# Side-chain replacements in a nanobody modelled against CspE

The target was the cold shock-like protein CspE: MSKIKGNVKWFNESKGFGFITPEDGSKDVFVHFSAIQSNGFKTLAEGQSVEFEITEGAKGPSAANVISL

The starting nanobody, numbered sequentially rather than by an antibody scheme, was: QVQLQESGGGTVQPGGSLKLSCSAAPELASYISLMGWFRQAPGQEREFVAGIYMRLGIAYYADSVKGRFTISRDNAMNAVYLQMNSVKAEDTAVYYCAAYVRWRTSSGSEYVDYWGQGTQVTVSS

Predicted structure:
């Protein structure tokens, strides 16, 4: 899978998910907390730059291997 | 001013158990999104041990402690615990409680990590 860059649109720790806006202008991509690759807290801040892959999840396309830049 | 207070550190034999506690100051507690534990052994970088989503109650762990350690929270959501079972020599470290907080200011939301002062855990025969 190709790596894609984007910015976190929002992430809700109370729900455990959010959305990423890809830099190429494509549709926002769903991100579940389990996709976050972190050496610390698994969360994302609004506006944060990330790199990720798109994969098919149980409920459609979602982000995978989300890494903070 | 102390925002996070750890307790429960000490010496434990290999294969033994120890429980760490961390309490958050009341004024901080309602803003905490996640809490967790990190540890640092001499000469090593601080590493993640376990985290918990304070609202969801969902926990996750570093691979090195899965199946041996359990993180939990109290009902008031102002404290977390780390139950350490089947401890090994490599678990020897200073353990730090940490909290991930959204802090509202006049200019919007600010995201801040808070850290305790650490508690020593020593695994020795």
């Amino acid at each position: 899978m190709s790596k894609i860059k984007g910015n976190v649109k929002w992430f809700n720790e109370s729900k455990g998910f959010g959305f990423i806006t890809p830099e190429d202008g494509s549709k926002d991509v769903f991100v579940h907390f389990s996709a976050i690759q972190s050496n610390g807290f698994k969360t994302l801040a609004e506006g944060q730059s990330v790199e990720f892959e798109i994969t098919e999840g149980a409920k459609g396309p979602s982000a995978a291997n989300v890494i903070s830049l | 001013q102390v925002q996070l207070q750890e307790s429960g550190g000490g010496t434990v034999q290999p294969g033994g158990s120890l429980k760490l506690s961390c309490s958050a100051a009341p004024e901080l507690a309602s803003y905490i999104s996640l809490m967790g534990w990190f540890r640092q052994a001499p000469g090593q970088e601080r590493e993640f041990v376990a985290g918990i989503y304070m609202r969801l109650g969902i926990a996750y762990y570093a691979d090195s402690v899965k199946g041996r350690f359990t993180i939990s929270r109290d009902n008031a959501m102002n404290a977390v615990y780390l139950q350490m079972n089947s401890v090994k020599a490599e678990d020897t470290a200073v353990y730090y409680c940490a909290a991930y907080v959204r802090w509202r200011t006049s200019s919007g939301s600010e995201y801040v990590d808070y850290w305790g002062q650490g508690t020593q855990v020593t695994v020795s025969s």

Every structure and outcome here came from prediction, and none from experiment.

1. L56->I was predicted to weaken binding relative to the starting design. Both side chains rested against the target's S14 and K15 from the binder's CDR2 loop. Isoleucine branches closer to the backbone, but the unchanged contacts did not explain the loss.

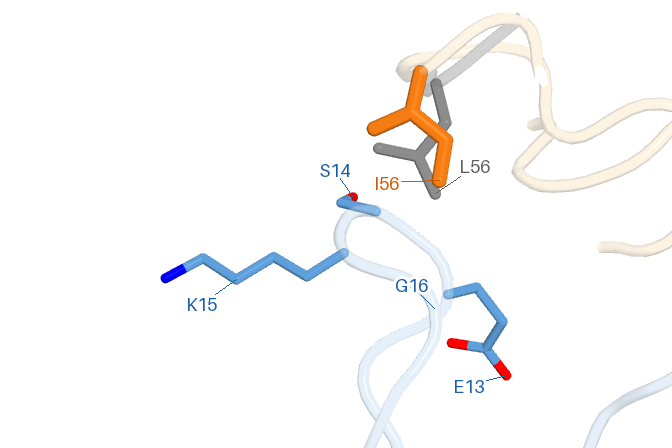
L56->I beside target residues E13 to G16, with the old side chain gray, the new one orange and the target blue. Each close-up shows one of several predicted models, with close polar atoms joined by dashes; the discussion ignores those that don't recur across predictions.

2. Y53->W was predicted to bind far worse. The CDR2 tyrosine had lain against the target's E13 and F33 and hydrogen-bonded to the backbone of its K42. Tryptophan, which is bulkier and lacks the hydroxyl, left the model unable to place the binder reliably.

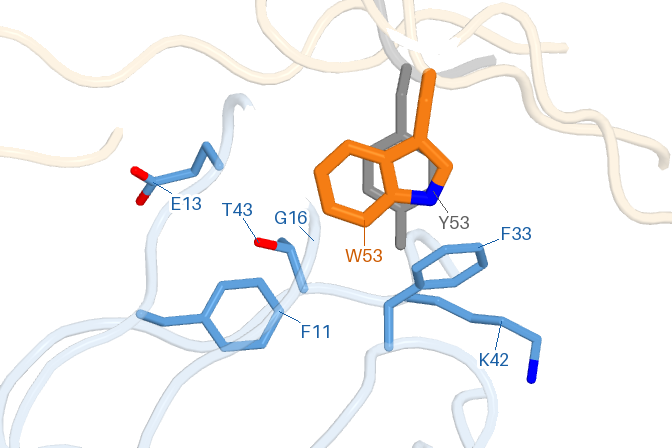
Y53->W with target residues including E13, F33 and K42.

3. L56->P made binding less likely, by the model. Proline only grazed the target's S14 and lost its K15, perhaps for lack of reach. Binder Y53 and Y60 picked up target G16 and F33, respectively, while binder L34 lost target E13.

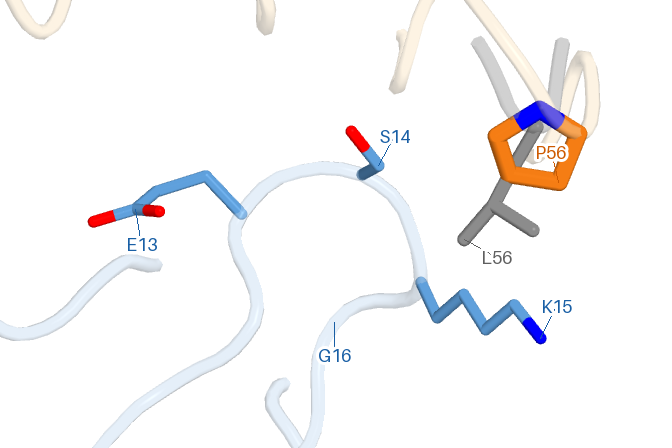
L56->P beside target residues E13 to G16.

4. L34->F, G36->V and I58->W together were predicted to destabilize the complex severely. In CDR1, L34 had touched the target's E13, F41 and T43, and G36 had skimmed its F41; in CDR2, I58 had met target F33. No dependable binding arrangement emerged. All three replacements added bulk, so crowding was plausible, though none could be singled out.

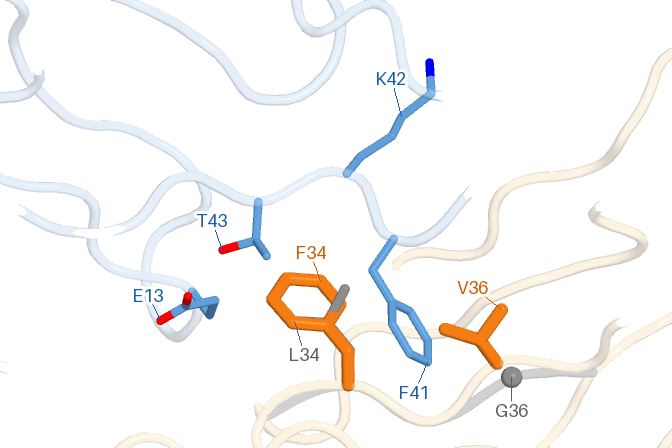
L34->F and G36->V, laid onto the earlier design's pose, with target E13, F41, K42 and T43.

5. With S33->N and Y60->I, the candidate was predicted to bind much worse. S33 in CDR1 had touched the target's E13, while Y60 in CDR2 had leaned on its K42 and hydrogen-bonded to that residue's backbone. Isoleucine's side chain cannot form such a bond, a possible cause, but the modelled complex was too uncertain to show what happened.

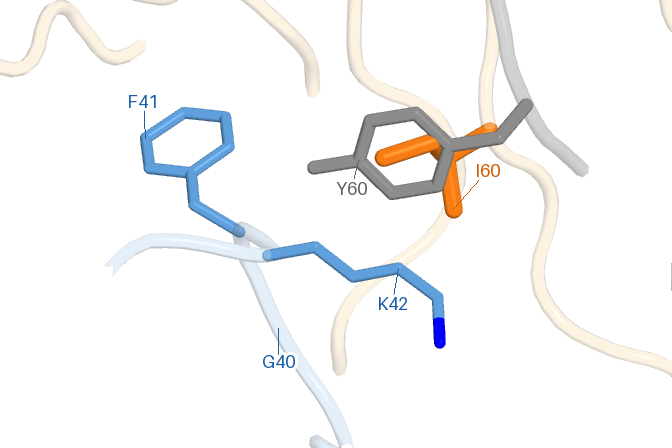
Y60->I with target G40, F41 and K42.

6. I58->V was predicted to strengthen binding, and this candidate became the running best. Valine, one carbon smaller, kept the nonpolar contact with the target's helical residue F33. It may have fitted the ring more comfortably, although the contact itself revealed no reason for the gain.

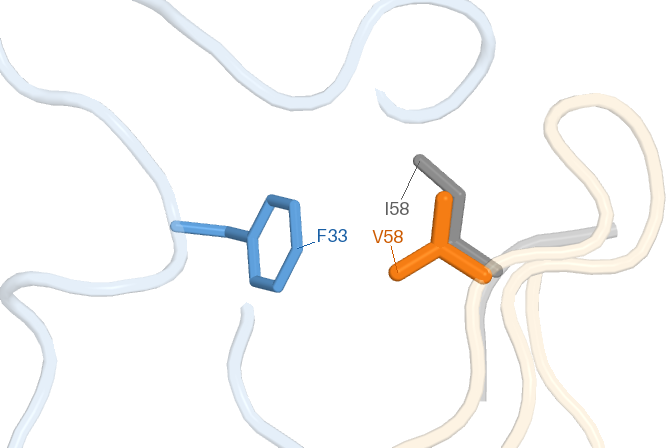
I58->V beside target F33.

7. The combination of Y53->S, L56->S and Y100->H was far less likely to bind than the running best, by the model. Neither serine held a consistent contact, whereas Y53 had reached the target's E13, G16, F33 and K42, and L56 its K15. In CDR3, H100 retained target F41 and T43. The binder settled differently, gaining contacts through Y111, D113 and W115 and losing some through S33, F48 and R55, which suggested that CDR2 had helped set its orientation.

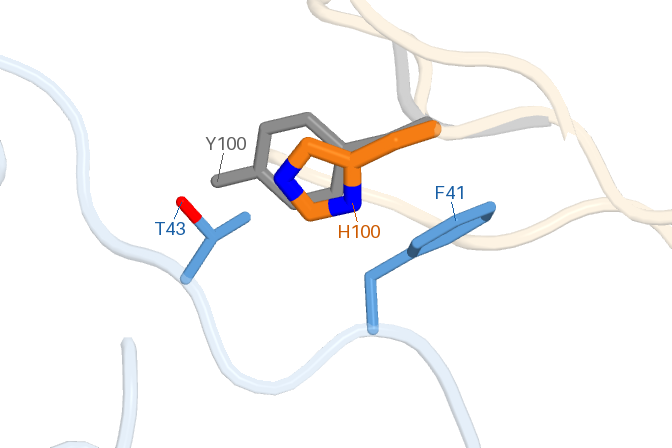
Y100->H with target F41 and T43, the old binder laid onto the new pose.

8. Pairing A98->T with Y100->G was predicted to weaken binding greatly. Both CDR3 residues had touched the target's F41, and Y100 also its T43. One replacement put a branched, polar group where a methyl had met the ring, and the other removed a whole side chain. The model found no convincing complex, and the two effects could not be separated.

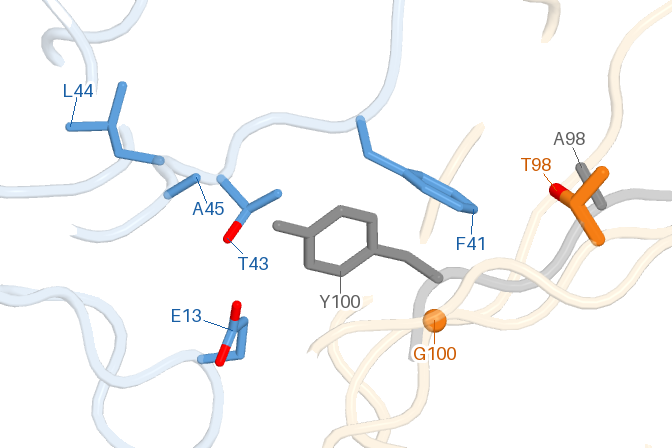
Y100->G and A98->T with target residues including F41 and T43.

9. L56->I with D113->T was predicted to bind better, and both were carried into the new running best. I56 kept the contact with the target's K15, and T113 in CDR3 remained at the fringe of its F41. Binder Y60 gained target F33, and binder R102 added close contact with target E13. Since L56->I had fared worse in candidate 1, removing the aspartate's charge may have helped, or V58 may have changed the setting.

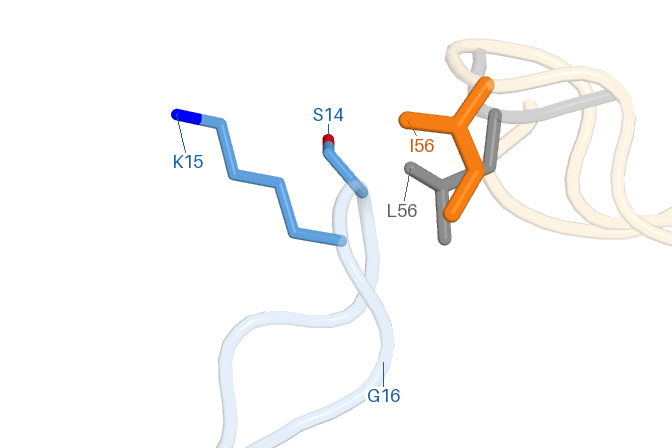
L56->I beside target S14, K15 and G16.

10. L34->T, Y60->F and A98->L were jointly predicted to bind far worse, and gave no trustworthy structure. L34 and A98 had both met the target's F41, while Y60 had spanned its F33 and K42. Losing the hydroxyl that could bond to K42's backbone, or crowding F41 with leucine, might have contributed, but neither was isolated.

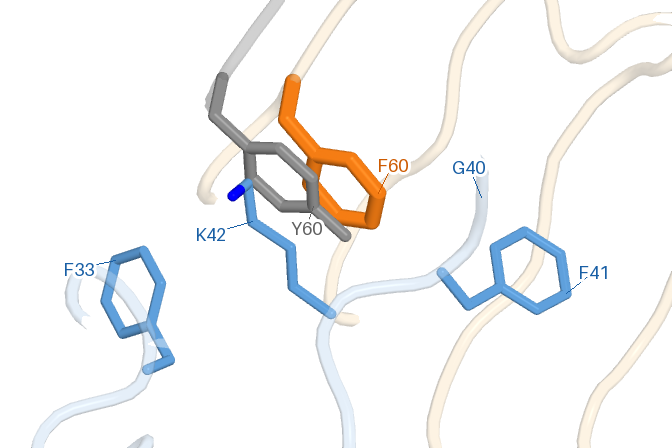
Y60->F with target F33, G40, F41 and K42.

11. S33->L, L34->Q and R55->A were predicted to stabilize the complex, and all three entered the running best. L33 still touched the target's E13, and A55 in CDR2 still touched its S14. Q34 gave up target T43 but kept F41 and added a hydrogen bond to the K42 backbone, which leucine's side chain could not offer. Binder Y53 gained target S14, and binder Y60 gained target F41. Binder Y111 traded a hydrogen bond with the target's E46 backbone for one with E13, against which binder R102 lost its close packing. Q34's new bond was a plausible benefit, though credit belonged to the set.

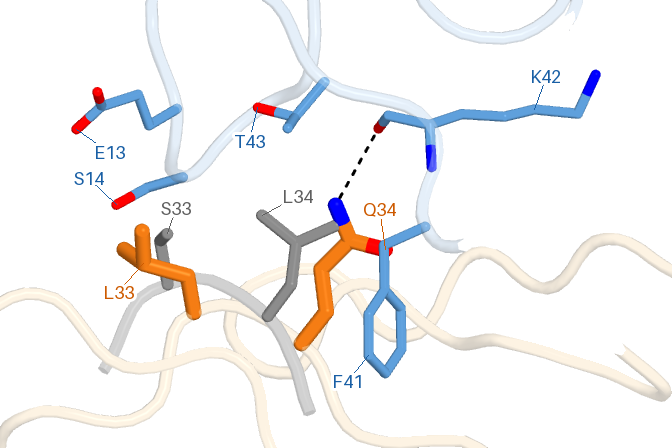
L34->Q and S33->L with target E13, S14, F41, K42 and T43.

12. Y60->H with R102->Q was much less likely to bind, by the model. Histidine preserved contact with the target's F33, F41 and K42 but lost the backbone hydrogen bond, perhaps being too short. In CDR3, neutral glutamine gave up arginine's salt bridge to target E13 and found no lasting partner. Either loss could have mattered.

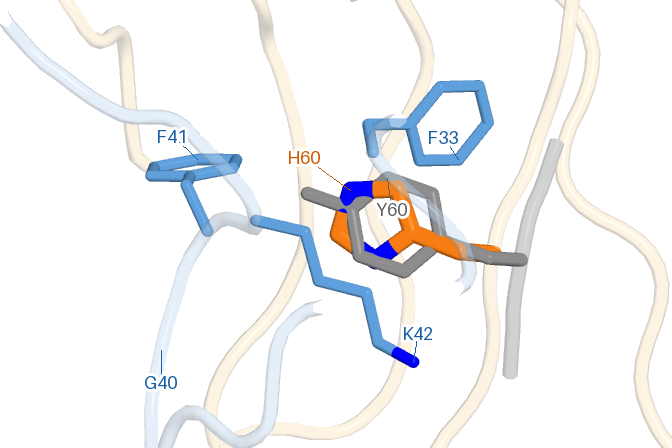
Y60->H with target F33, G40, F41 and K42.

13. Y60->E and T113->V were predicted to weaken binding sharply. E60 formed a salt bridge with the target's K42 and still touched its F33, but lost F41 and the backbone hydrogen bond. V113 stayed peripheral, and the binder's framework residue F48 lost target G40. The new charge pair apparently could not make up for what tyrosine had supplied.

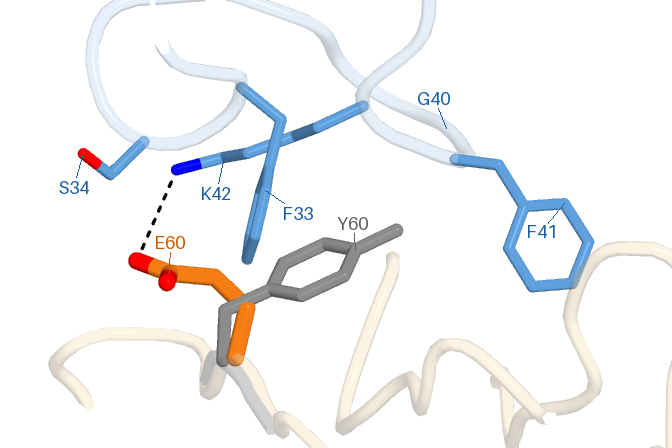
Y60->E with target residues including F33, F41 and K42.

14. For Q34->F with A98->W, the model predicted far worse binding and offered no credible placement. Both original residues had touched the target's F41, and Q34 had bonded to its K42 backbone. Two large rings probably overfilled this space, while phenylalanine also lacked glutamine's hydrogen-bonding amide.

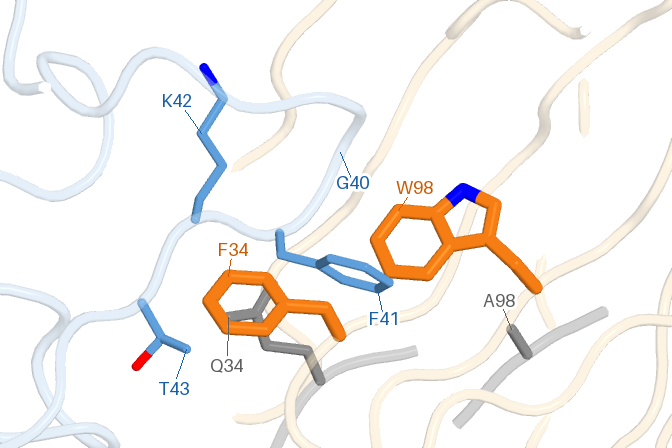
Q34->F and A98->W with target residues G40 to T43.

15. L33->H with Y100->G left predicted binding about the same, and the running best stood. H33 kept the target's E13 and added a hydrogen bond to its S14. G100 lost target T43 and scarcely reached F41, while binder Y111 picked up T43 and lost its hydrogen bond to E13. Y100 was thus dispensable here, possibly through compensation, which cast suspicion on A98->T in candidate 8.

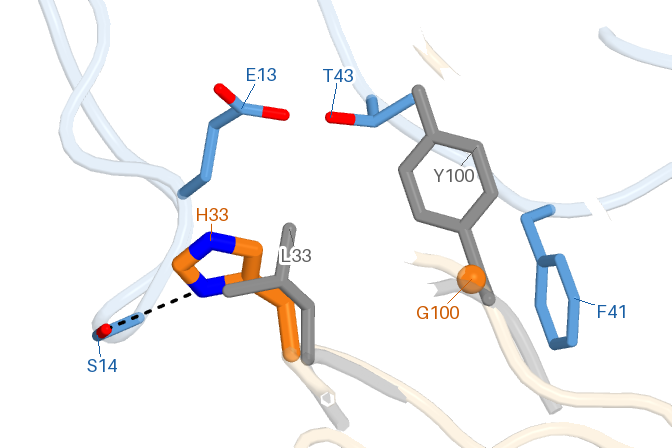
L33->H and Y100->G with target E13, S14, F41 and T43.

16. Y53->I together with Y60->Q was predicted to destabilize the complex greatly. I53 retained the target's S14 and F33 but lost K15 and G16. Q60 touched target F33 and S34, having left F41 and K42. Both tyrosine hydrogen bonds to the K42 backbone vanished, a likely part of the cost.

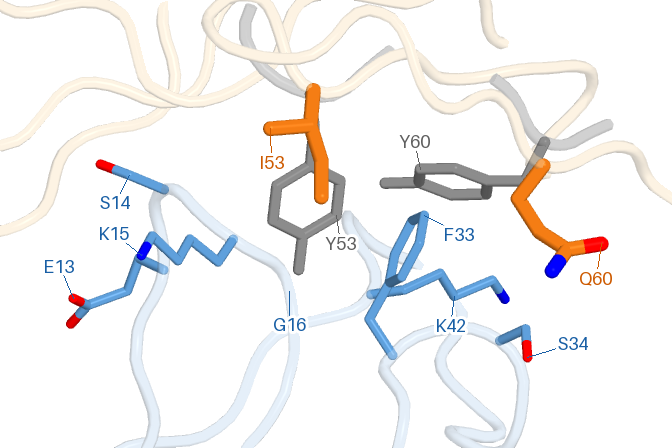
Y53->I and Y60->Q with target residues including S14, F33, S34 and K42.

17. R102->N was predicted to bind about as well as the running best, and was not kept. Asparagine only brushed the target's E13, but nearby binder R104 took over the salt bridge. This apparent backup suggested that Y60->H had been the costlier replacement in candidate 12, although no such rescue appeared there.

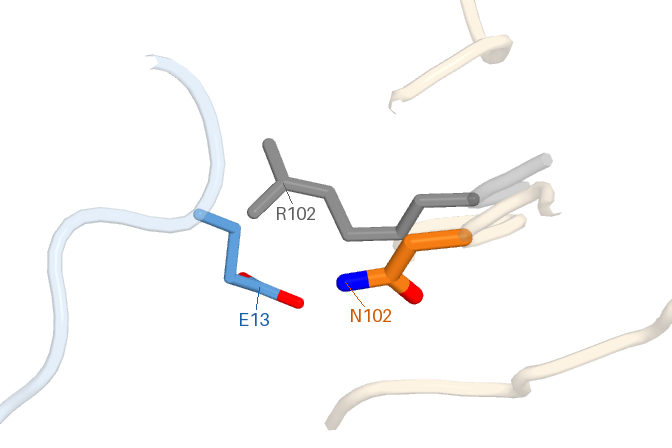
R102->N beside target E13.

18. Y53->T made the candidate far less likely to bind, by the model. Tyrosine had spanned the target's S14, K15, G16 and F33 and bonded to its K42 backbone; threonine made only glancing contact with F33. A hydroxyl was evidently insufficient without the ring's surface and reach.

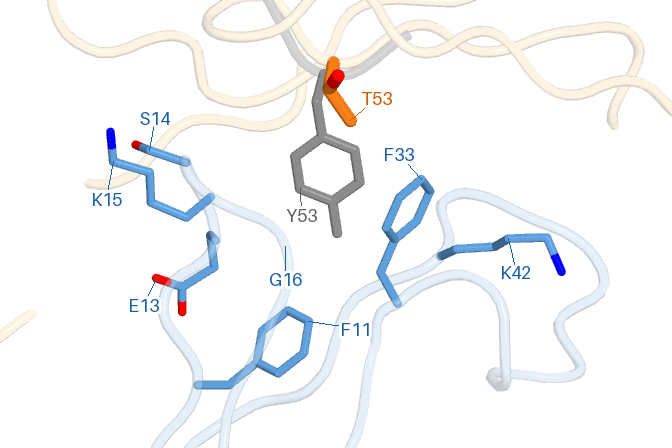
Y53->T with target residues including S14, K15, G16, F33 and K42.

19. A98->G with R102->H produced no appreciable change in predicted binding, and neither was retained. Glycine kept only marginal contact with the target's F41, while histidine replaced the salt bridge to its E13 with a hydrogen bond and close contact. Binder A55 lost target S14 and binder Y60 lost target F41, with little apparent net cost.

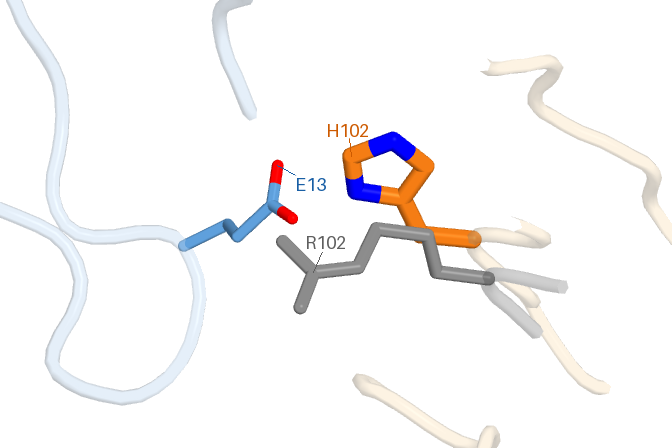
R102->H beside target E13.

The overall best was candidate 11, carrying S33->L, L34->Q, R55->A, L56->I, I58->V and D113->T. It was predicted to bind far better than the starting design, with a confidently modelled interface.

Its sequence was: QVQLQESGGGTVQPGGSLKLSCSAAPELASYILQMGWFRQAPGQEREFVAGIYMAIGVAYYADSVKGRFTISRDNAMNAVYLQMNSVKAEDTAVYYCAAYVRWRTSSGSEYVTYWGQGTQVTVSS

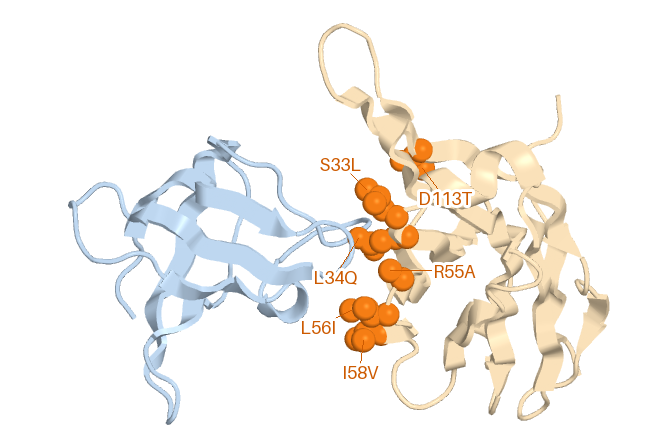
The final complex, with the target pale blue, the binder pale orange and side chains that differ from the start as orange spheres.

Against CspE, the predictions most strongly favored tyrosines at binder positions 53 and 60, each combining contact with target F33 and a hydrogen bond to the target's K42 backbone. Every candidate that replaced either fared far worse, although only position 53 was tested alone. Glutamine at 34 supplied a third bond to that backbone, and the binder's untested framework residues F38 and F48 covered the target's G40–F41 stretch.

Around these anchors, the predictions favored modest side chains: valine at 58 against target F33, and alanine or glycine at 98 near target F41. The preferred combination also held leucine at 33, alanine at 55, isoleucine at 56 and threonine at 113. Target E13 appeared to want a polar partner, though not necessarily R102, and Y100 could be spared in one setting. The changes to avoid, by the model, were replacing either CDR2 tyrosine, putting proline at 56 and, on evidence from combined replacements only, adding bulk beside the target's two phenylalanines, F33 and F41.